Fitting a small helical binder to a VOC domain protein

A surface that mixes tryptophans and aliphatic side chains with serines, asparagines and acids poses an awkward chemical problem. A binder has to shield the greasy parts from water without leaving the polar groups between them buried and unpaired. The site here, on a VOC domain-containing protein from Paenibacillaceae, presented that mixture across its strands and neighbouring loops.

The target sequence: MTSKEVNVATQSFEIKKVINCCIPVVNVKESAEWYVKHLGCKYEGELTEDHTFLRLSSGPDLDLIRVDEVKQLSQNGWVIPVINFHCDDAKALHKHLKENGVLIEEIVDHSWVGFSFEMYDLNGNKIIVWQANF

The starting design, a 70-residue minibinder with three helices: SLFKFLDENYSAEELEKIYQLLIKIGKEIYEIMKSDPSVSDEETERFLFYLFWVLHNIHSIIKEKEKESQ

Modelled complex:
Amino acid sequence: MTSKEVNVATQSFEIKKVINCCIPVVNVKESAEWYVKHLGCKYEGELTEDHTFLRLSSGPDLDLIRVDEVKQLSQNGWVIPVINFHCDDAKALHKHLKENGVLIEEIVDHSWVGFSFEMYDLNGNKIIVWQANF
Amino acid sequence: SLFKFLDENYSAEELEKIYQLLIKIGKEIYEIMKSDPSVSDEETERFLFYLFWVLHNIHSIIKEKEKESQ
């Protein structure tokens, strides 16, 4: 059987958009406070022991979901980030985070592609921040 | 995987050369895409996302190898 009569993806099978991005946390209230304080997220809706939504300036909300233990996923010694964020000013954000004791790595200059750095939330989730200059 | 292959087969110095070459060639590809009316802004952004991801991973490998040489 050939794929020449290929099934063009129909509207009934299409994923439309990302509703939210799930982030595992061990304490929802403490983690939400951390994201609000350090990353400027905003509360969106009800905060419960099991989860809360956090709103960003654009894109889907974060959904902080309670788990008993956060486990990093890694491949070949590299820890997979749970999310990549954009920001308008990586140097300013990096300085703010460093001054507030957030676990962060050095800022990296990728030339015309922009600046980036790795950071970790209070649960040990790896996050990448990228200032794209385009 | 690509990054496992690069890590196992190349030194930090060789990876730095690859990293810099990707920055240079990536710029040329970006300019071609930007000037092409058949390429959407969305397609260009996807190219830039993939380029950033590759640069990030290669840079991480370089830094890890440099730490191991201490």
């Amino acid at each position: 059987m050939t794929s020449k009569e290929v099934n063009v993806a129909t509207q009934s099978f299409e994923i439309k958009k990302v509703i939210n991005c799930c982030i595992p946390v061990v304490n929802v209230k403490e983690s939400a406070e951390w994201y609000v304080k350090h990353l400027g997220c905003k509360y969106e809706g009800e905060l419960t022991e099991d989860h809360t939504f956090l709103r960003l300036s654009s894109g889907p909300d974060l959904d902080l979901i309670r788990v008993d233990e956060v486990k990093q996923l890694s491949q070949n010694g590299w820890v997979i980030p749970v999310i990549n964020f954009h920001c308008d000013d990586a140097k300013a954000l990096h300085k703010h985070l460093k001054e507030n004791g957030v676990l962060i790595e050095e800022i990296v200059d990728h030339s015309w592609v922009g600046f980036s750095f790795e950071m970790y939330d209070l649960n040990g989730n790896k996050i990448i921040v990228w200032q794209a200059n385009f | 995987s690509l990054f496992k292959f690069l890590d196992e087969n190349y030194s930090a110095e060789e990876l730095e050369k690859i990293y810099q070459l990707l920055i240079k060639i990536g710029k040329e590809i970006y300019e071609i895409m930007k000037s092409d009316p058949s390429v959407s802004d969305e397609e260009t952004e996807r190219f830039l996302f993939y380029l950033f991801w590759v640069l990030h991973n290669i840079h991480s490998i370089i830094k890890e190898k440099e730490k191991e040489s201490q």

All structures and effects on binding below are a computer model's estimates, presumably reasonable but never measured. Each mutant was made from the best design so far and compared with it.

The first mutation was E68->A, near the end of the binder's third helix, where the glutamate had no lasting contact with the target. It was predicted to leave affinity as it was. Alanine made no contact either, so the position probably lay too far away to matter.

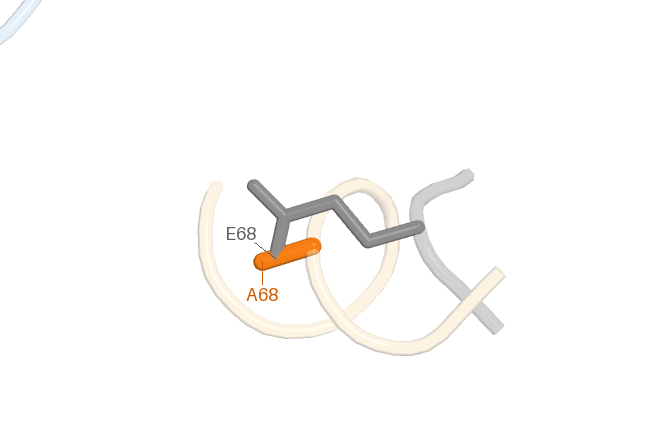
E68->A, with the old side chain in gray and the new in orange; target residues, blue in these close-ups, were too distant to draw here. The close-ups each come from a single predicted structure, whose polar contacts are dashed; the text follows the consensus of the predictions, so the two can differ.

F52->H changed a third-helix phenylalanine that rested against the target's H110, V113, S116, I128 and W130. With this variant, binding was expected to stay level with the starting design. Histidine lost the target's H110 and I128 but kept the others and formed a hydrogen bond to S116. The new bond may have offset the lost packing. Phenylalanine stayed.

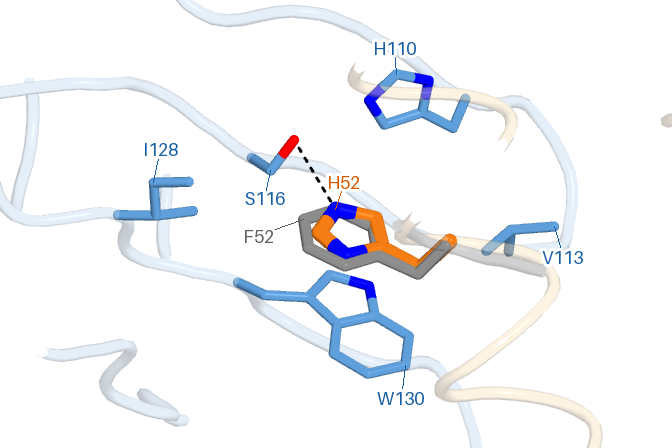
F52->H beside the target's H110, V113, S116, I128 and W130.

A turn further along, H56->L replaced a histidine that hydrogen-bonded to the target's E118 and lay against both it and I128. The prediction was no effect on binding. Leucine held only I128. Elsewhere, binder S60 met target W78 and binder K63 formed a salt bridge with target E105, while binder Y19 and F52 stopped packing against target H110 and I128, respectively. Gains and losses plausibly cancelled, and the mutation was dropped.

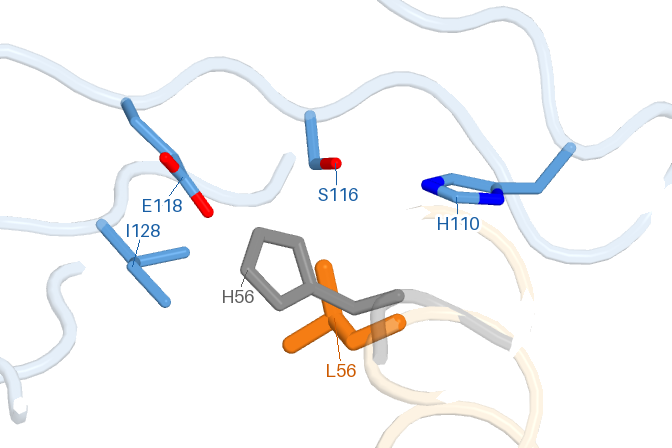
H56->L with the target's H110, S116, E118 and I128.

In the second helix, Y30->F removed the hydroxyl from a tyrosine that leaned on the target's W112. This was computed to be neutral for binding. Phenylalanine kept the contact, suggesting that the ring did the work, and binder N57 came up against target W78. Tyrosine was retained.

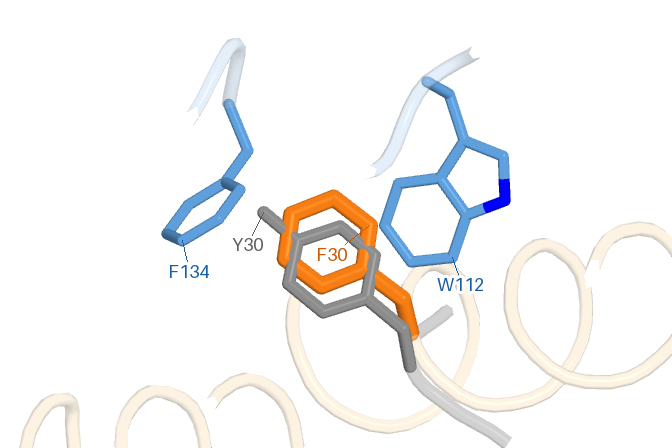
Y30->F near the target's W112 and F134.

K63->Y put an aromatic ring late in the third helix, where lysine had no regular partner on the target. Predicted affinity was unchanged. Tyrosine found no partner either, which probably explains the result. Binder H56 gained a hydrogen bond to target S116, and binder F52 lost target I128. The starting design remained the best design so far.

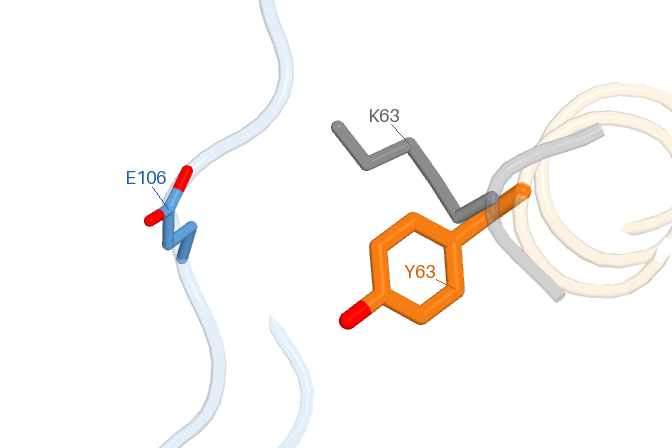
K63->Y and the target's E106.

L48->Y replaced a third-helix leucine that touched the target's W112 and F134. With tyrosine in place, binding was expected to increase over the starting design. The ring lay against the target's W112, V113, W130 and A132, and the residue hydrogen-bonded to the backbone of the target's V113 and N133. Tyrosine likely suited this spot because it could both cover nonpolar surface and satisfy backbone polar groups, which a leucine side chain cannot bond to. The mutation was carried forward.

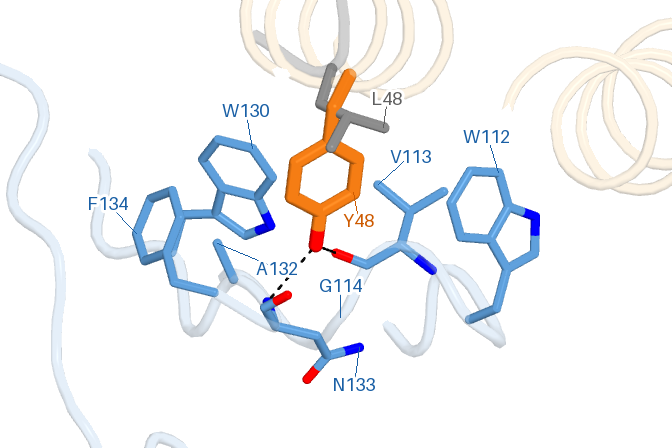
L48->Y among the target's W112, V113, G114, W130, A132, N133 and F134.

Next came N57->R, at a third-helix asparagine with no consistent hold on the target. The predicted effect on binding was favorable. Arginine reached the target's W78, although binder E45 lost touch with target F134. A long side chain ending in a flat, charged group can lie well against a tryptophan ring, and that added contact may account for the gain. The best design so far now carried L48->Y + N57->R.

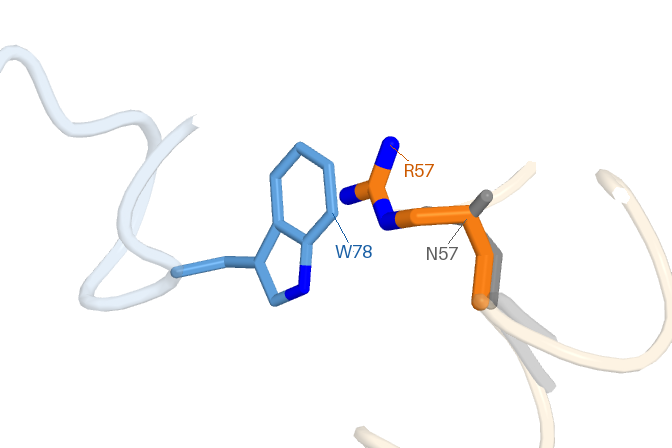
N57->R next to the target's W78.

K67->R exchanged one positive side chain for another near the end of the third helix, where lysine did not engage the target. It was predicted to be neutral for binding. Arginine also stayed out of contact, presumably because nothing was within reach, and it was not kept.

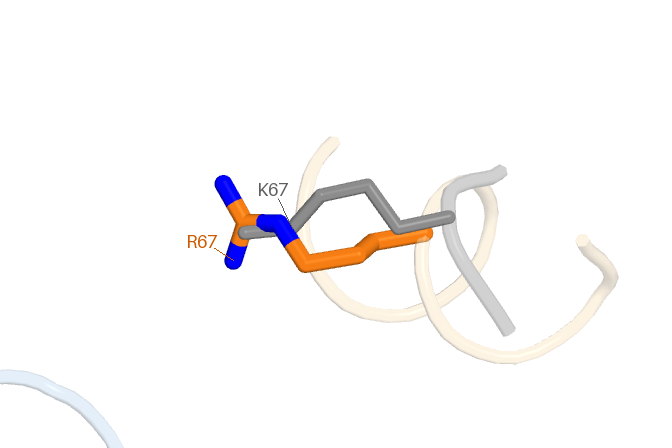
K67->R, with no target residue near enough to draw.

In the first helix, K4->M replaced a lysine that only grazed the target's N76. Modelled affinity stayed where it was. Methionine brushed the same residue just as lightly, so this marginal contact seemed indifferent to the charge. A salt bridge appeared between binder K63 and target E106 without evident benefit, and the mutant was set aside.

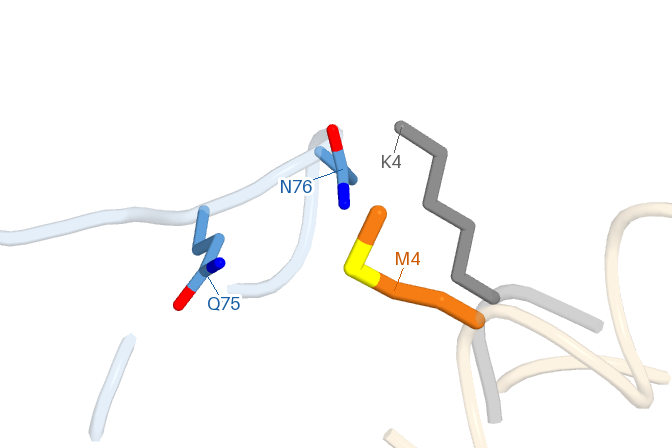
K4->M beside the target's Q75 and N76.

F49->L changed a third-helix phenylalanine that sat against the target's W130 and F134. For this variant, binding was expected to match the best design so far. Leucine kept both contacts, while binder Y48 picked up target F134 and binder W53 picked up target N84. The aromatic ring appeared dispensable, but leucine offered no advantage and was not adopted.

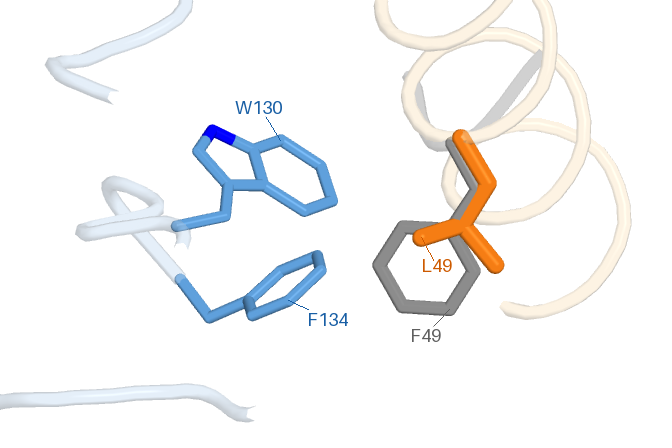
F49->L with the target's W130 and F134.

S11->N altered the loop between the binder's first two helices, where serine made no sustained target contact. The calculation showed no effect on binding. Asparagine likewise stayed clear of the target, the likely reason, and the salt bridge from binder K63 to target E106 turned up again. Serine was kept.

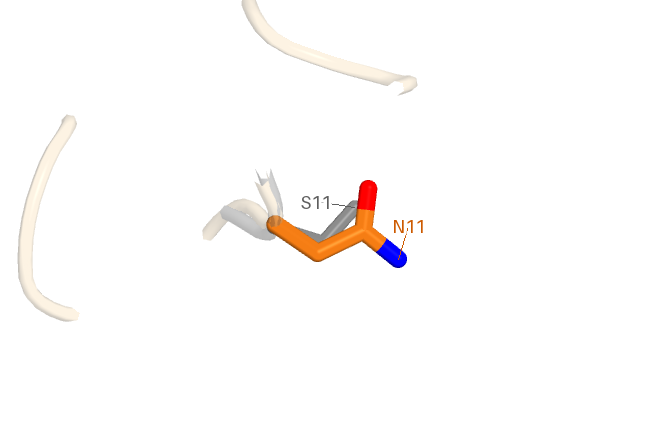
S11->N, with no target residue close enough to show.

I23->A shortened a second-helix isoleucine that pressed against the target's S111 and made a backbone hydrogen bond to its W112. The mutation was predicted to be strongly unfavorable for binding. The hydrogen bond survived, but the S111 contact disappeared, as did the one between binder L55 and target H110. Isoleucine's branched bulk probably filled space against this stretch of the target and supported neighbouring side chains in a way that a methyl group could not. The mutant was discarded.

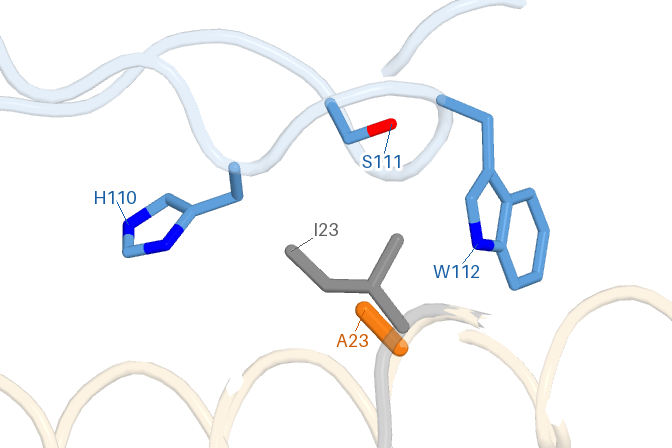
I23->A alongside the target's H110, S111 and W112.

H56->V returned to the third-helix histidine, which still hydrogen-bonded to the target's E118 and touched its I128. This was predicted to leave affinity about the same. Valine only skimmed the target's W78, H110, S116, E118 and I128, and binder W53 gained a contact with target N84. Since leucine had also been tolerated, the histidine's hydrogen bond probably added little, perhaps because water could serve the glutamate about as well. Histidine stayed in the design.

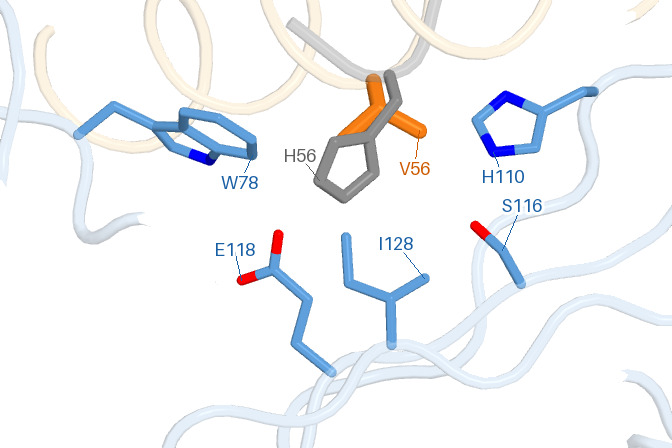
H56->V with the target's W78, H110, S116, E118 and I128.

F49->K placed a charged side chain where the third-helix phenylalanine met the target's W130 and F134. With this substitution, binding was expected to rise relative to the best design so far. Lysine kept both contacts, and binder E45 and Y48 each gained contact with target F134. Its hydrocarbon stem may have preserved the packing while its positive charge interacted with the aromatic rings. That would fit the neutral result for leucine, which kept the same partners and also brought Y48 to F134, but had no charge. The best design so far became L48->Y + N57->R + F49->K.

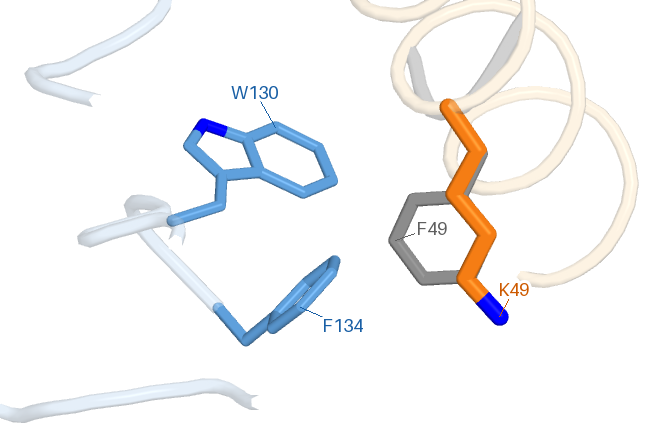
F49->K with the target's W130 and F134.

K63->R replaced the lysine late in the third helix, which by now made glancing contact with the target's E106. No effect on binding was predicted. Arginine formed a salt bridge with the target's E118, but ion pairs often do little more than repay the cost of shedding water. With tyrosine also neutral, this position seemed to contribute little, and lysine was retained.

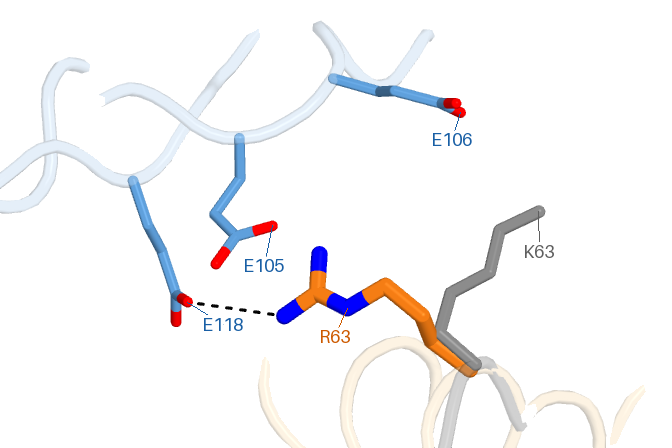
K63->R near the target's E105, E106 and E118.

K27->V put a short, branched side chain in the second helix, where lysine lay against the target's W112. It was computed to be strongly unfavorable for binding. Valine still touched W112, and binder H56 gained a hydrogen bond to target S116. However, binder Y48 and K49 both lost target W130, and binder F52 lost target I128. The local contact did not explain the drop, though the losses elsewhere suggested that the third helix had shifted on the target. The mutation was rejected.

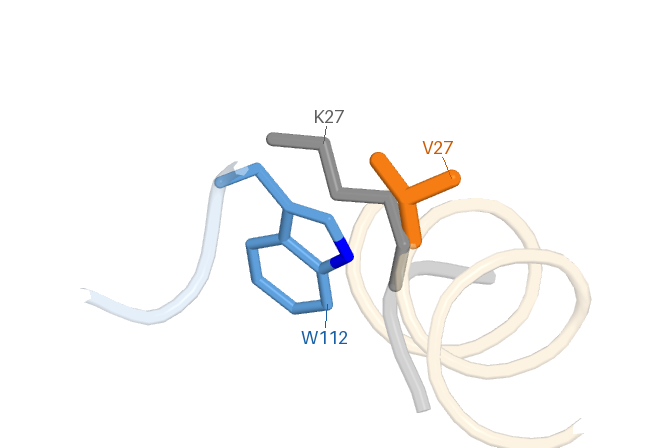
K27->V beside the target's W112.

The best design overall was L48->Y + F49->K + N57->R. It was predicted to bind far better than the starting design, and its interface was modelled with confidence.

Its sequence: SLFKFLDENYSAEELEKIYQLLIKIGKEIYEIMKSDPSVSDEETERFYKYLFWVLHRIHSIIKEKEKESQ

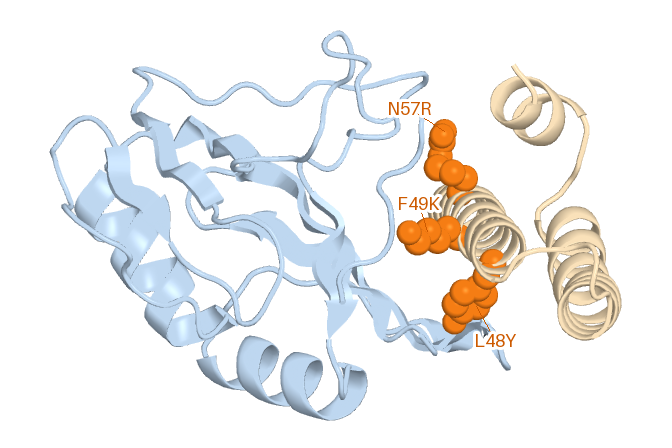
The final complex, with the target in pale blue, the binder in pale orange and the side chains that differ from the start as orange spheres.

The predictions favored a binder that held this target with its second and third helices. On the second, Y19, I23, K27 and Y30 covered the target's H110 to W112. Position 23 appeared to need nonpolar bulk, position 27 preferred the long lysine to valine, and position 30 accepted either aromatic ring tried. On the third helix, L51, F52 and L55 gathered around the target's V113, with histidine an acceptable substitute at 52.

The predicted gains all came beside the target's aromatic residues. Binder position 48 favored a ring that could also hydrogen-bond to the target's backbone, while 49 and 57 favored long, positive side chains, the former against the target's W130 and F134 and the latter against its W78. Changes at binder positions 4, 11, 56, 63, 67 and 68 brought no predicted benefit, even when they added a salt bridge. The changes to avoid were trimming the binder's I23 to alanine and replacing its K27 with valine, each of which carried a large predicted cost.